Edits to a minibinder for a NIPSNAP domain protein

The target is a NIPSNAP domain-containing protein from a Chloroflexota bacterium: MLQLRDYAIKAGEMAEWVDEWRTRIAPLRRKHGFEVVGAWTVEGADRFVWILRYVGTKSWEQADSEYYESPERKAMNPDPARHVASAATTLIQSVL

The starting design is an 86-residue minibinder: SSLLSKKARKKIRKFLKKLKKAVKKDPEAREEFVDLVFRETKTGGTTTFVLELPEVSELIAKGVSSKDAKEISEEAQKLWSEYMAA

In silico complex, binder last:
Amino acid sequence: MLQLRDYAIKAGEMAEWVDEWRTRIAPLRRKHGFEVVGAWTVEGADRFVWILRYVGTKSWEQADSEYYESPERKAMNPDPARHVASAATTLIQSVL
Amino acid sequence: SSLLSKKARKKIRKFLKKLKKAVKKDPEAREEFVDLVFRETKTGGTTTFVLELPEVSELIAKGVSSKDAKEISEEAQKLWSEYMAA
């Protein structure tokens, strides 16, 4: 099960977002049974695109809820989510 | 299958109700603005949702008081951080 995440990042904040995503968000997602399949910026746009896979034994909804409710996620200060102006999330399938 | 947990959906619905109450434009303009903040679509078995954080200036332009616009913007940011965006 794969989820495409397409984020609009606030103007001028991409570098801070990428640093915080790389050092805080991605590692914590992995601890909660998610795999980061890839992550990209889009040239000429304030867009950050990443693909998340759940590889554990729970449902996606349960694992996602536990991630957001975790002490580690709640302790992120300043919160990396402050950089995100909008988020589009889509279920996708591999065709390879 | 759901892209969002039941808890997240409940929080989003509660927030959208508060947003609707605060927007004092006519009913059609109110519904159109709320739909821009959160959209969920299903096409050919694929589910997509989009959530856009409303800015204080956008809320004021829709007839929300300055006090309420700040509160709503803060609540949206908290919803983002606790349930949604990262």

At the site, binder residues 47 to 53 form a strand that pairs with target residues Ala85 to Leu91. The binder's last helix lies near target Asp79 to Ser86, and its tail reaches a pocket lined by target Trp17, Ile25 and Tyr68. All structures and outcomes here are computed, and none has been measured in an experiment.

(1) Does S1N+T48H+S81W weaken the modelled interaction? Prediction: Yes, it does. In the starting design, binder Thr48 hydrogen-bonds to target Thr90, and binder Ser81 to target Arg73 and Asp79. Bulky rings may fit poorly in place of these small polar side chains, but the variant has no reliable pose and no single edit can be blamed. The starting design stays.

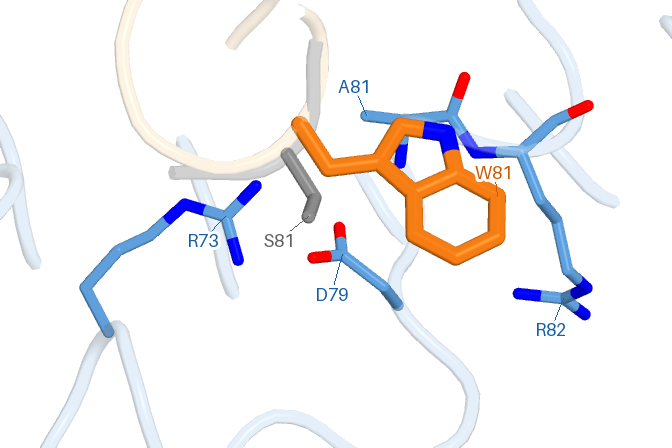
S81W beside target Arg73, Asp79 and Arg82, with the old side chain gray, the new one orange and target residues blue. The close-ups each come from a single predicted structure, whose polar contacts are dashed; the text counts only contacts that most of the models share.

(2) Is A86G expected to bind more tightly or more loosely than the starting design? Prediction: Far more loosely, so the edit is dropped. Binder Ala86 rests against target Trp17 and Ile25, while the glycine variant cannot be placed with confidence. Losing the methyl group probably removes hydrophobic contact and makes the tail more flexible.

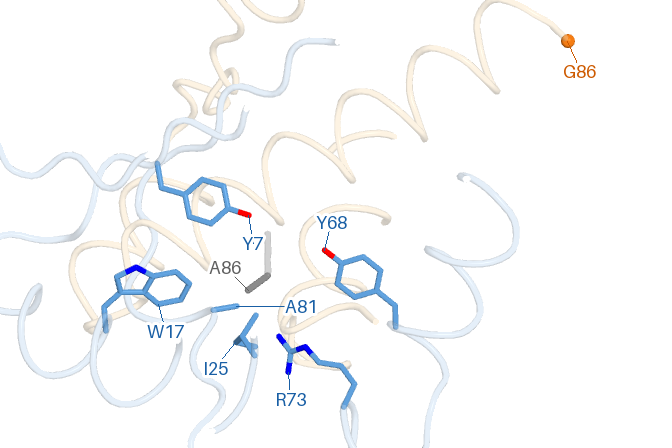
A86G overlaid on the earlier design's pose, among target Trp17, Ile25 and Tyr68.

(3) Is T47E a gain, a loss or neutral for computed binding? Prediction: A gain. Binder Glu47 keeps the backbone hydrogen bond to target Leu91 and now also packs against that residue. Glutamate has a hydrocarbon stretch below its charge, which may supply the extra contact. This becomes the best design so far.

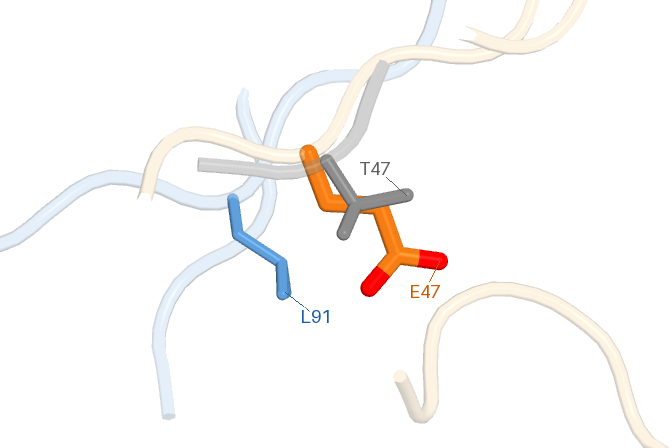
T47E next to target Leu91.

(4) Would F49V+L53V+W80H hurt the binder's predicted grip? Prediction: No, it would improve it greatly. Both binder valines keep their backbone bonds, to target Thr89 and Ala85 respectively. Binder His80 gives up the tryptophan's contact with target Ala85 but hydrogen-bonds to the backbone of target Val84, and binder Gln77 gains a bond to target Lys10. Valine's preference for strands and histidine's smaller, polar ring may both help, though their shares cannot be separated. All three edits carry forward.

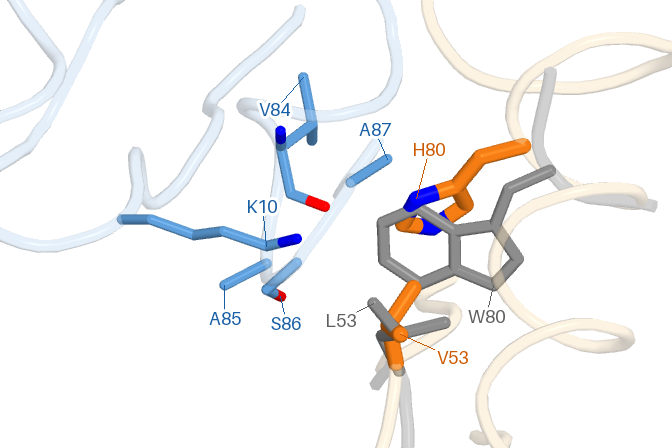
W80H and L53V with target Lys10 and Val84 to Ala87.

(5) Does G45N weaken the computed interaction? Prediction: No, it is essentially unaffected. Binder Gly45 sits in a loop with no lasting target contact, and asparagine there adds a backbone hydrogen bond to target Gln93. A bond at the rim may do little more than replace one to water. Glycine stays.

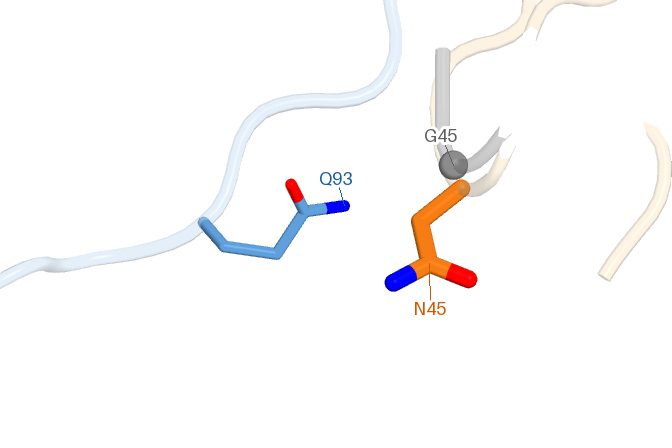
G45N near target Gln93.

(6) Relative to the best design so far, is V50L modelled as tighter or looser? Prediction: Much looser, and it is set aside. Binder Val50 lies in the paired strand against target Ala88, and with leucine no dependable pose emerges. The spot may need a compact side chain that branches close to the backbone.

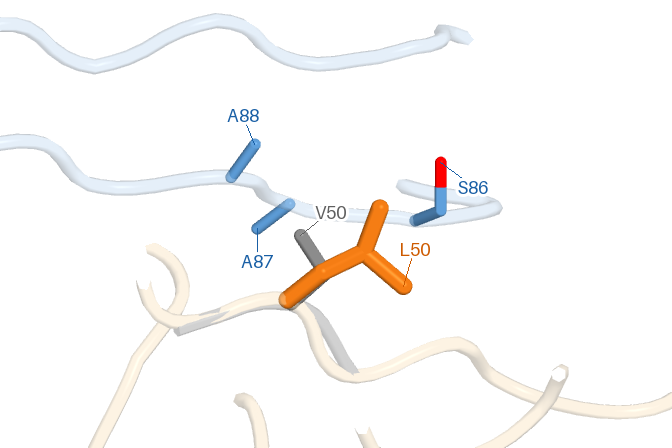
V50L alongside target Ser86, Ala87 and Ala88.

(7) Does S5Y+E47Y+V53Y count as gain, loss or neutral for predicted binding? Prediction: A large loss. Before the edits, binder Ser5 touches target Glu61 from a loop, while binder Glu47 and Val53 hold the ends of the strand pairing. Three tyrosines may be too bulky, but the variant's placement is too uncertain to show which matters. None is kept.

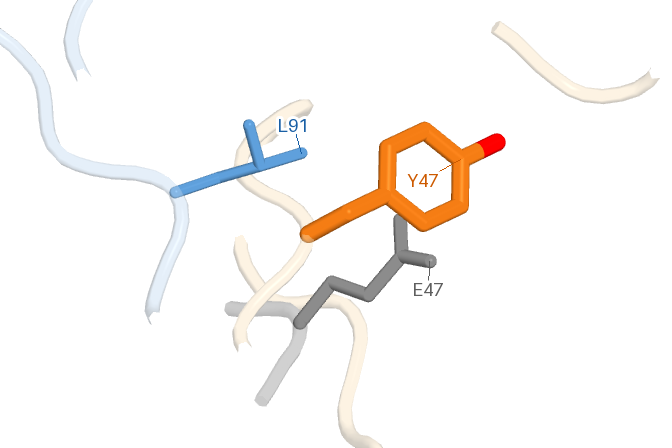
E47Y overlaid on the earlier design's pose, beside target Leu91.

(8) Would E82R hurt the modelled grip? Prediction: No, binding should hold steady. Binder residue 82, in the last helix, only grazes target Tyr68 as either glutamate or arginine, which probably explains why reversing its charge matters so little. Binder Thr48 gains packing against target Thr90 without evident benefit. Glutamate remains.

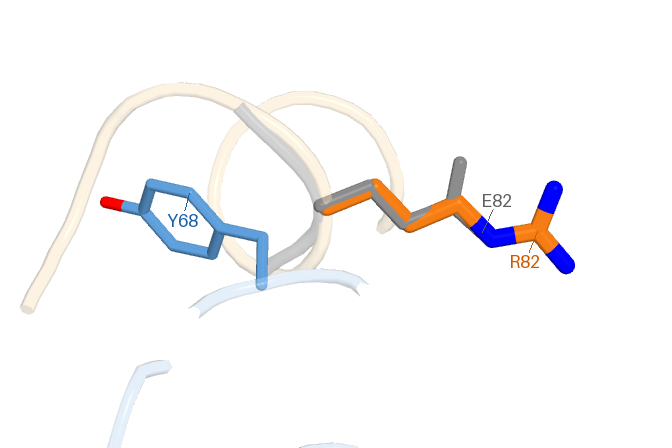
E82R near target Tyr68.

(9) Does A86M weaken the predicted interaction? Prediction: No, the interaction tightens. Like alanine, binder Met86 touches target Trp17 and Ile25, but it also lies against target Tyr68, Arg73, Pro80 and Ala81. Nearby, binder Ser81 gains hydrogen bonds to target Arg73, although binder Gln77 loses its bonds to target Lys10 and Ala81. The long, flexible, nonpolar side chain seems to fill space that alanine leaves empty. The edit joins the best design so far.

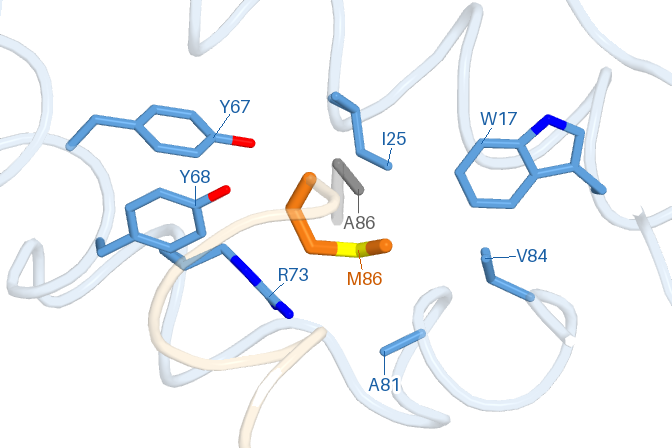
A86M among target Trp17, Ile25, Tyr68, Arg73 and Ala81.

(10) Is V49T+E52R+M86A expected to be a tighter or a looser binder? Prediction: Looser, so these edits are left behind. Binder Ala86 no longer packs against target Tyr68, Arg73 or Pro80. Binder Arg52 touches target Ser86 without the glutamate's hydrogen bond, while binder Thr49 preserves the strand pairing. Trial 9 suggests that removing methionine contributes, though the other edits may too.

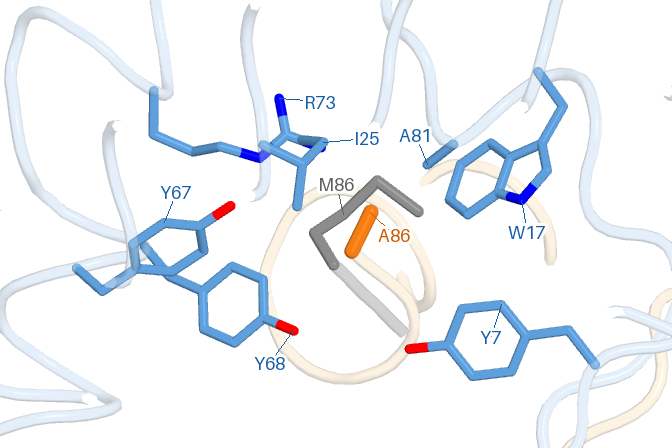
M86A with target Trp17, Ile25, Tyr68 and Ala81.

(11) Which label fits the computed binding of L3I+V49F+E82Q: gain, loss or neutral? Prediction: Loss, by a wide margin. Beforehand, binder Leu3 nestles against target Gln3 and Thr89 to Leu91, and binder Val49 pairs with target Thr89. The variant yields no trustworthy pose and is discarded. Since binder position 82 tolerates arginine, the changes of shape at 3 and 49 are the likelier causes.

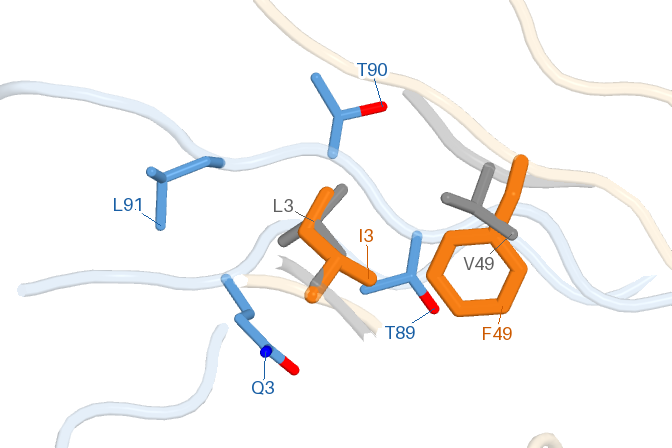
L3I and V49F beside target Gln3, Thr89, Thr90 and Leu91.

(12) Would V49A hurt the predicted grip? Prediction: Yes, it would weaken binding. Binder Ala49 retains the backbone bond to target Thr89, and the strand's ends even gain packing, so the contacts do not explain the result. Alanine's lower tendency to form strands is one possible reason. Valine stays.

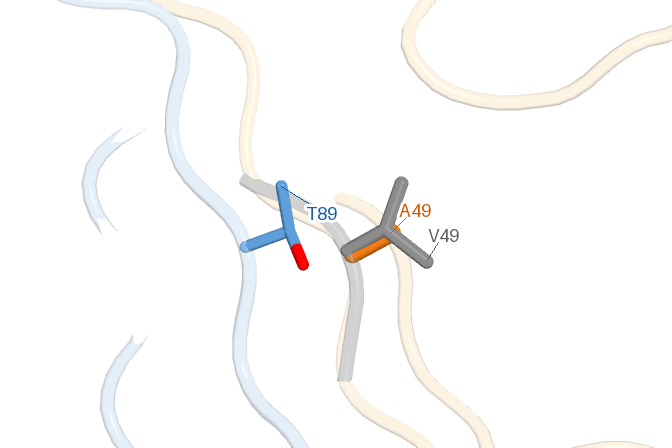
V49A opposite target Thr89.

(13) Does E47F+V53E+H80L weaken the modelled interaction? Prediction: Yes, severely. In the best design so far, binder Glu47 and Val53 pair with target Leu91 and Ala85, and binder His80 leans on target Ser86 and Ala87. A new charge in the strand or loss of the polar ring could be costly, but without a credible pose the cause remains open. The edits are dropped.

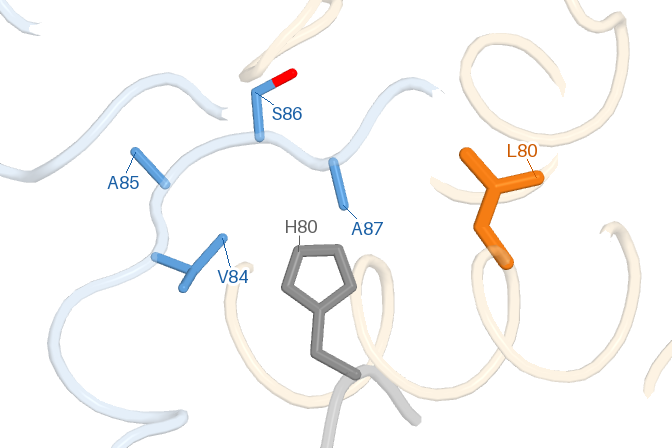
H80L overlaid on the earlier design's pose, with target Val84 to Ala87.

(14) Is V49W computed to bind more tightly or more loosely? Prediction: Far more loosely. Binder Trp49 still makes the backbone bond to target Thr89, so the contacts offer no explanation. With alanine also unfavorable, the position seems to prefer a medium-sized side chain suited to a strand. Valine is retained.

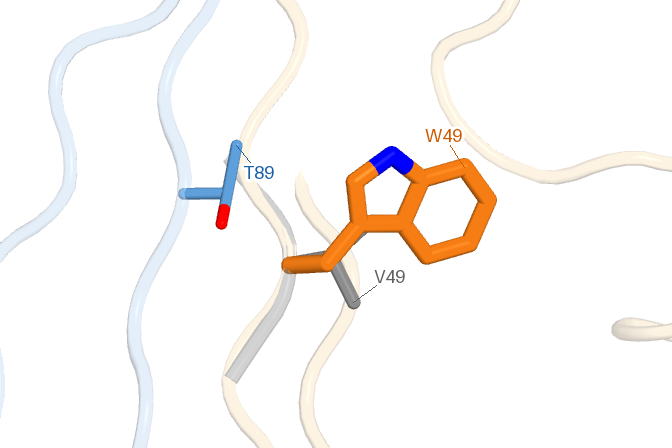
V49W opposite target Thr89.

(15) For predicted binding, is K7N+T48Y+M86Y a gain, a loss or neutral? Prediction: A heavy loss, and nothing carries forward. Binder Lys7 only brushes target Glu69, whereas binder Thr48 hydrogen-bonds to target Thr90 and binder Met86 fills the pocket. A rigid tyrosine may not fit where methionine can bend, but the variant's pose is unresolved and any of the edits could contribute.

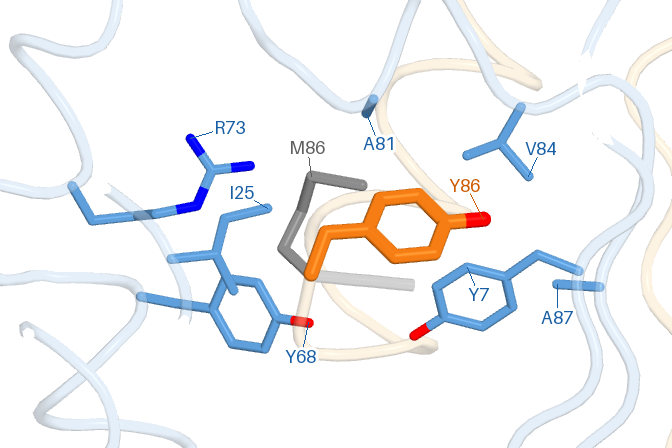
M86Y among target Tyr7, Ile25, Tyr68 and Arg73.

(16) Would M84R hurt the computed grip? Prediction: Yes, it would weaken it sharply. In the tail, binder Met84 makes a backbone hydrogen bond to target Tyr68, whereas arginine bonds to target Thr89. Binder Ser81 also loses its backbone bond to target Arg73. The new bond may come at the price of a less well seated tail, and methionine stays.

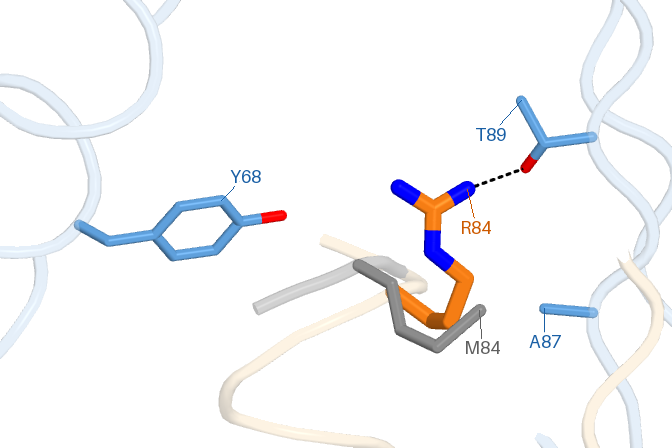
M84R with target Tyr68, Ala87 and Thr89.

(17) Does V49T+L51M+A85G weaken the predicted interaction? Prediction: Yes, greatly. Binder Thr49 and Met51 keep their strand bonds to target Thr89 and Ala87. Binder Gly85 adds a backbone bond to target Arg5 but loses alanine's packing against target Tyr7. Binder Glu52 also loses its bond to target Ser86, and binder Gln77 its packing against target Ala81 and Arg82. A floppier tail or altered strand side chains could be responsible. The edits are not kept.

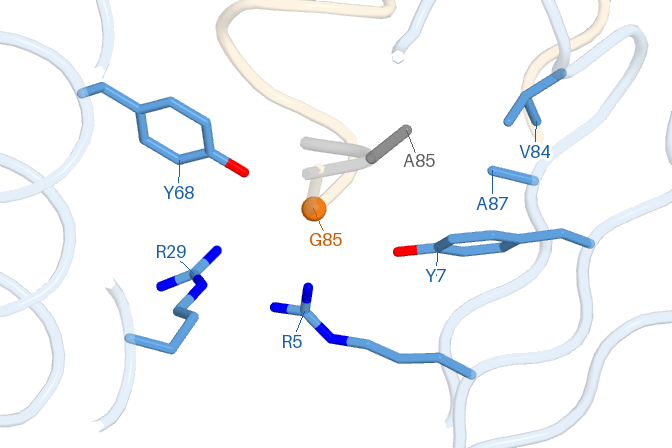
A85G near target Arg5, Tyr7 and Tyr68.

The best design overall comes from trial 9 and carries T47E+F49V+L53V+W80H+A86M. It has a confidently modelled interface and is predicted to bind far better than the start.

Its sequence is: SSLLSKKARKKIRKFLKKLKKAVKKDPEAREEFVDLVFRETKTGGTETVVLEVPEVSELIAKGVSSKDAKEISEEAQKLHSEYMAM

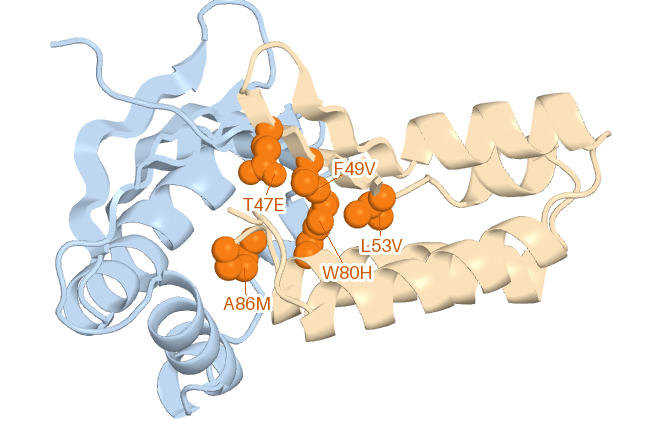
The whole final complex, with the target pale blue, the binder pale orange and the side chains that differ from the start as orange spheres.

What does this target want from a binder? The predictions favor a strand whose residues 47, 49, 51 and 53 pair with target Leu91, Thr89, Ala87 and Ala85. Side chains matter even where the bonds run through the backbone: single edits support binder Glu47, Val49 and Val50, while binder Val53 and His80 have support only as part of a group. The predictions also favor flexible, nonpolar methionine at binder position 86, in the pocket by target Trp17 and Ile25. Small polar Ser81 and the neighboring Met84 and Ala85 appear to seat the binder's tail, and its Leu3 covers the target strand.

The edits to avoid are glycine at binder position 86, arginine at 84, leucine at 50, and alanine or tryptophan at 49. Those tried at the binder's peripheral positions 45 and 82 make little predicted difference, and an added hydrogen bond alone is no assurance of a better design.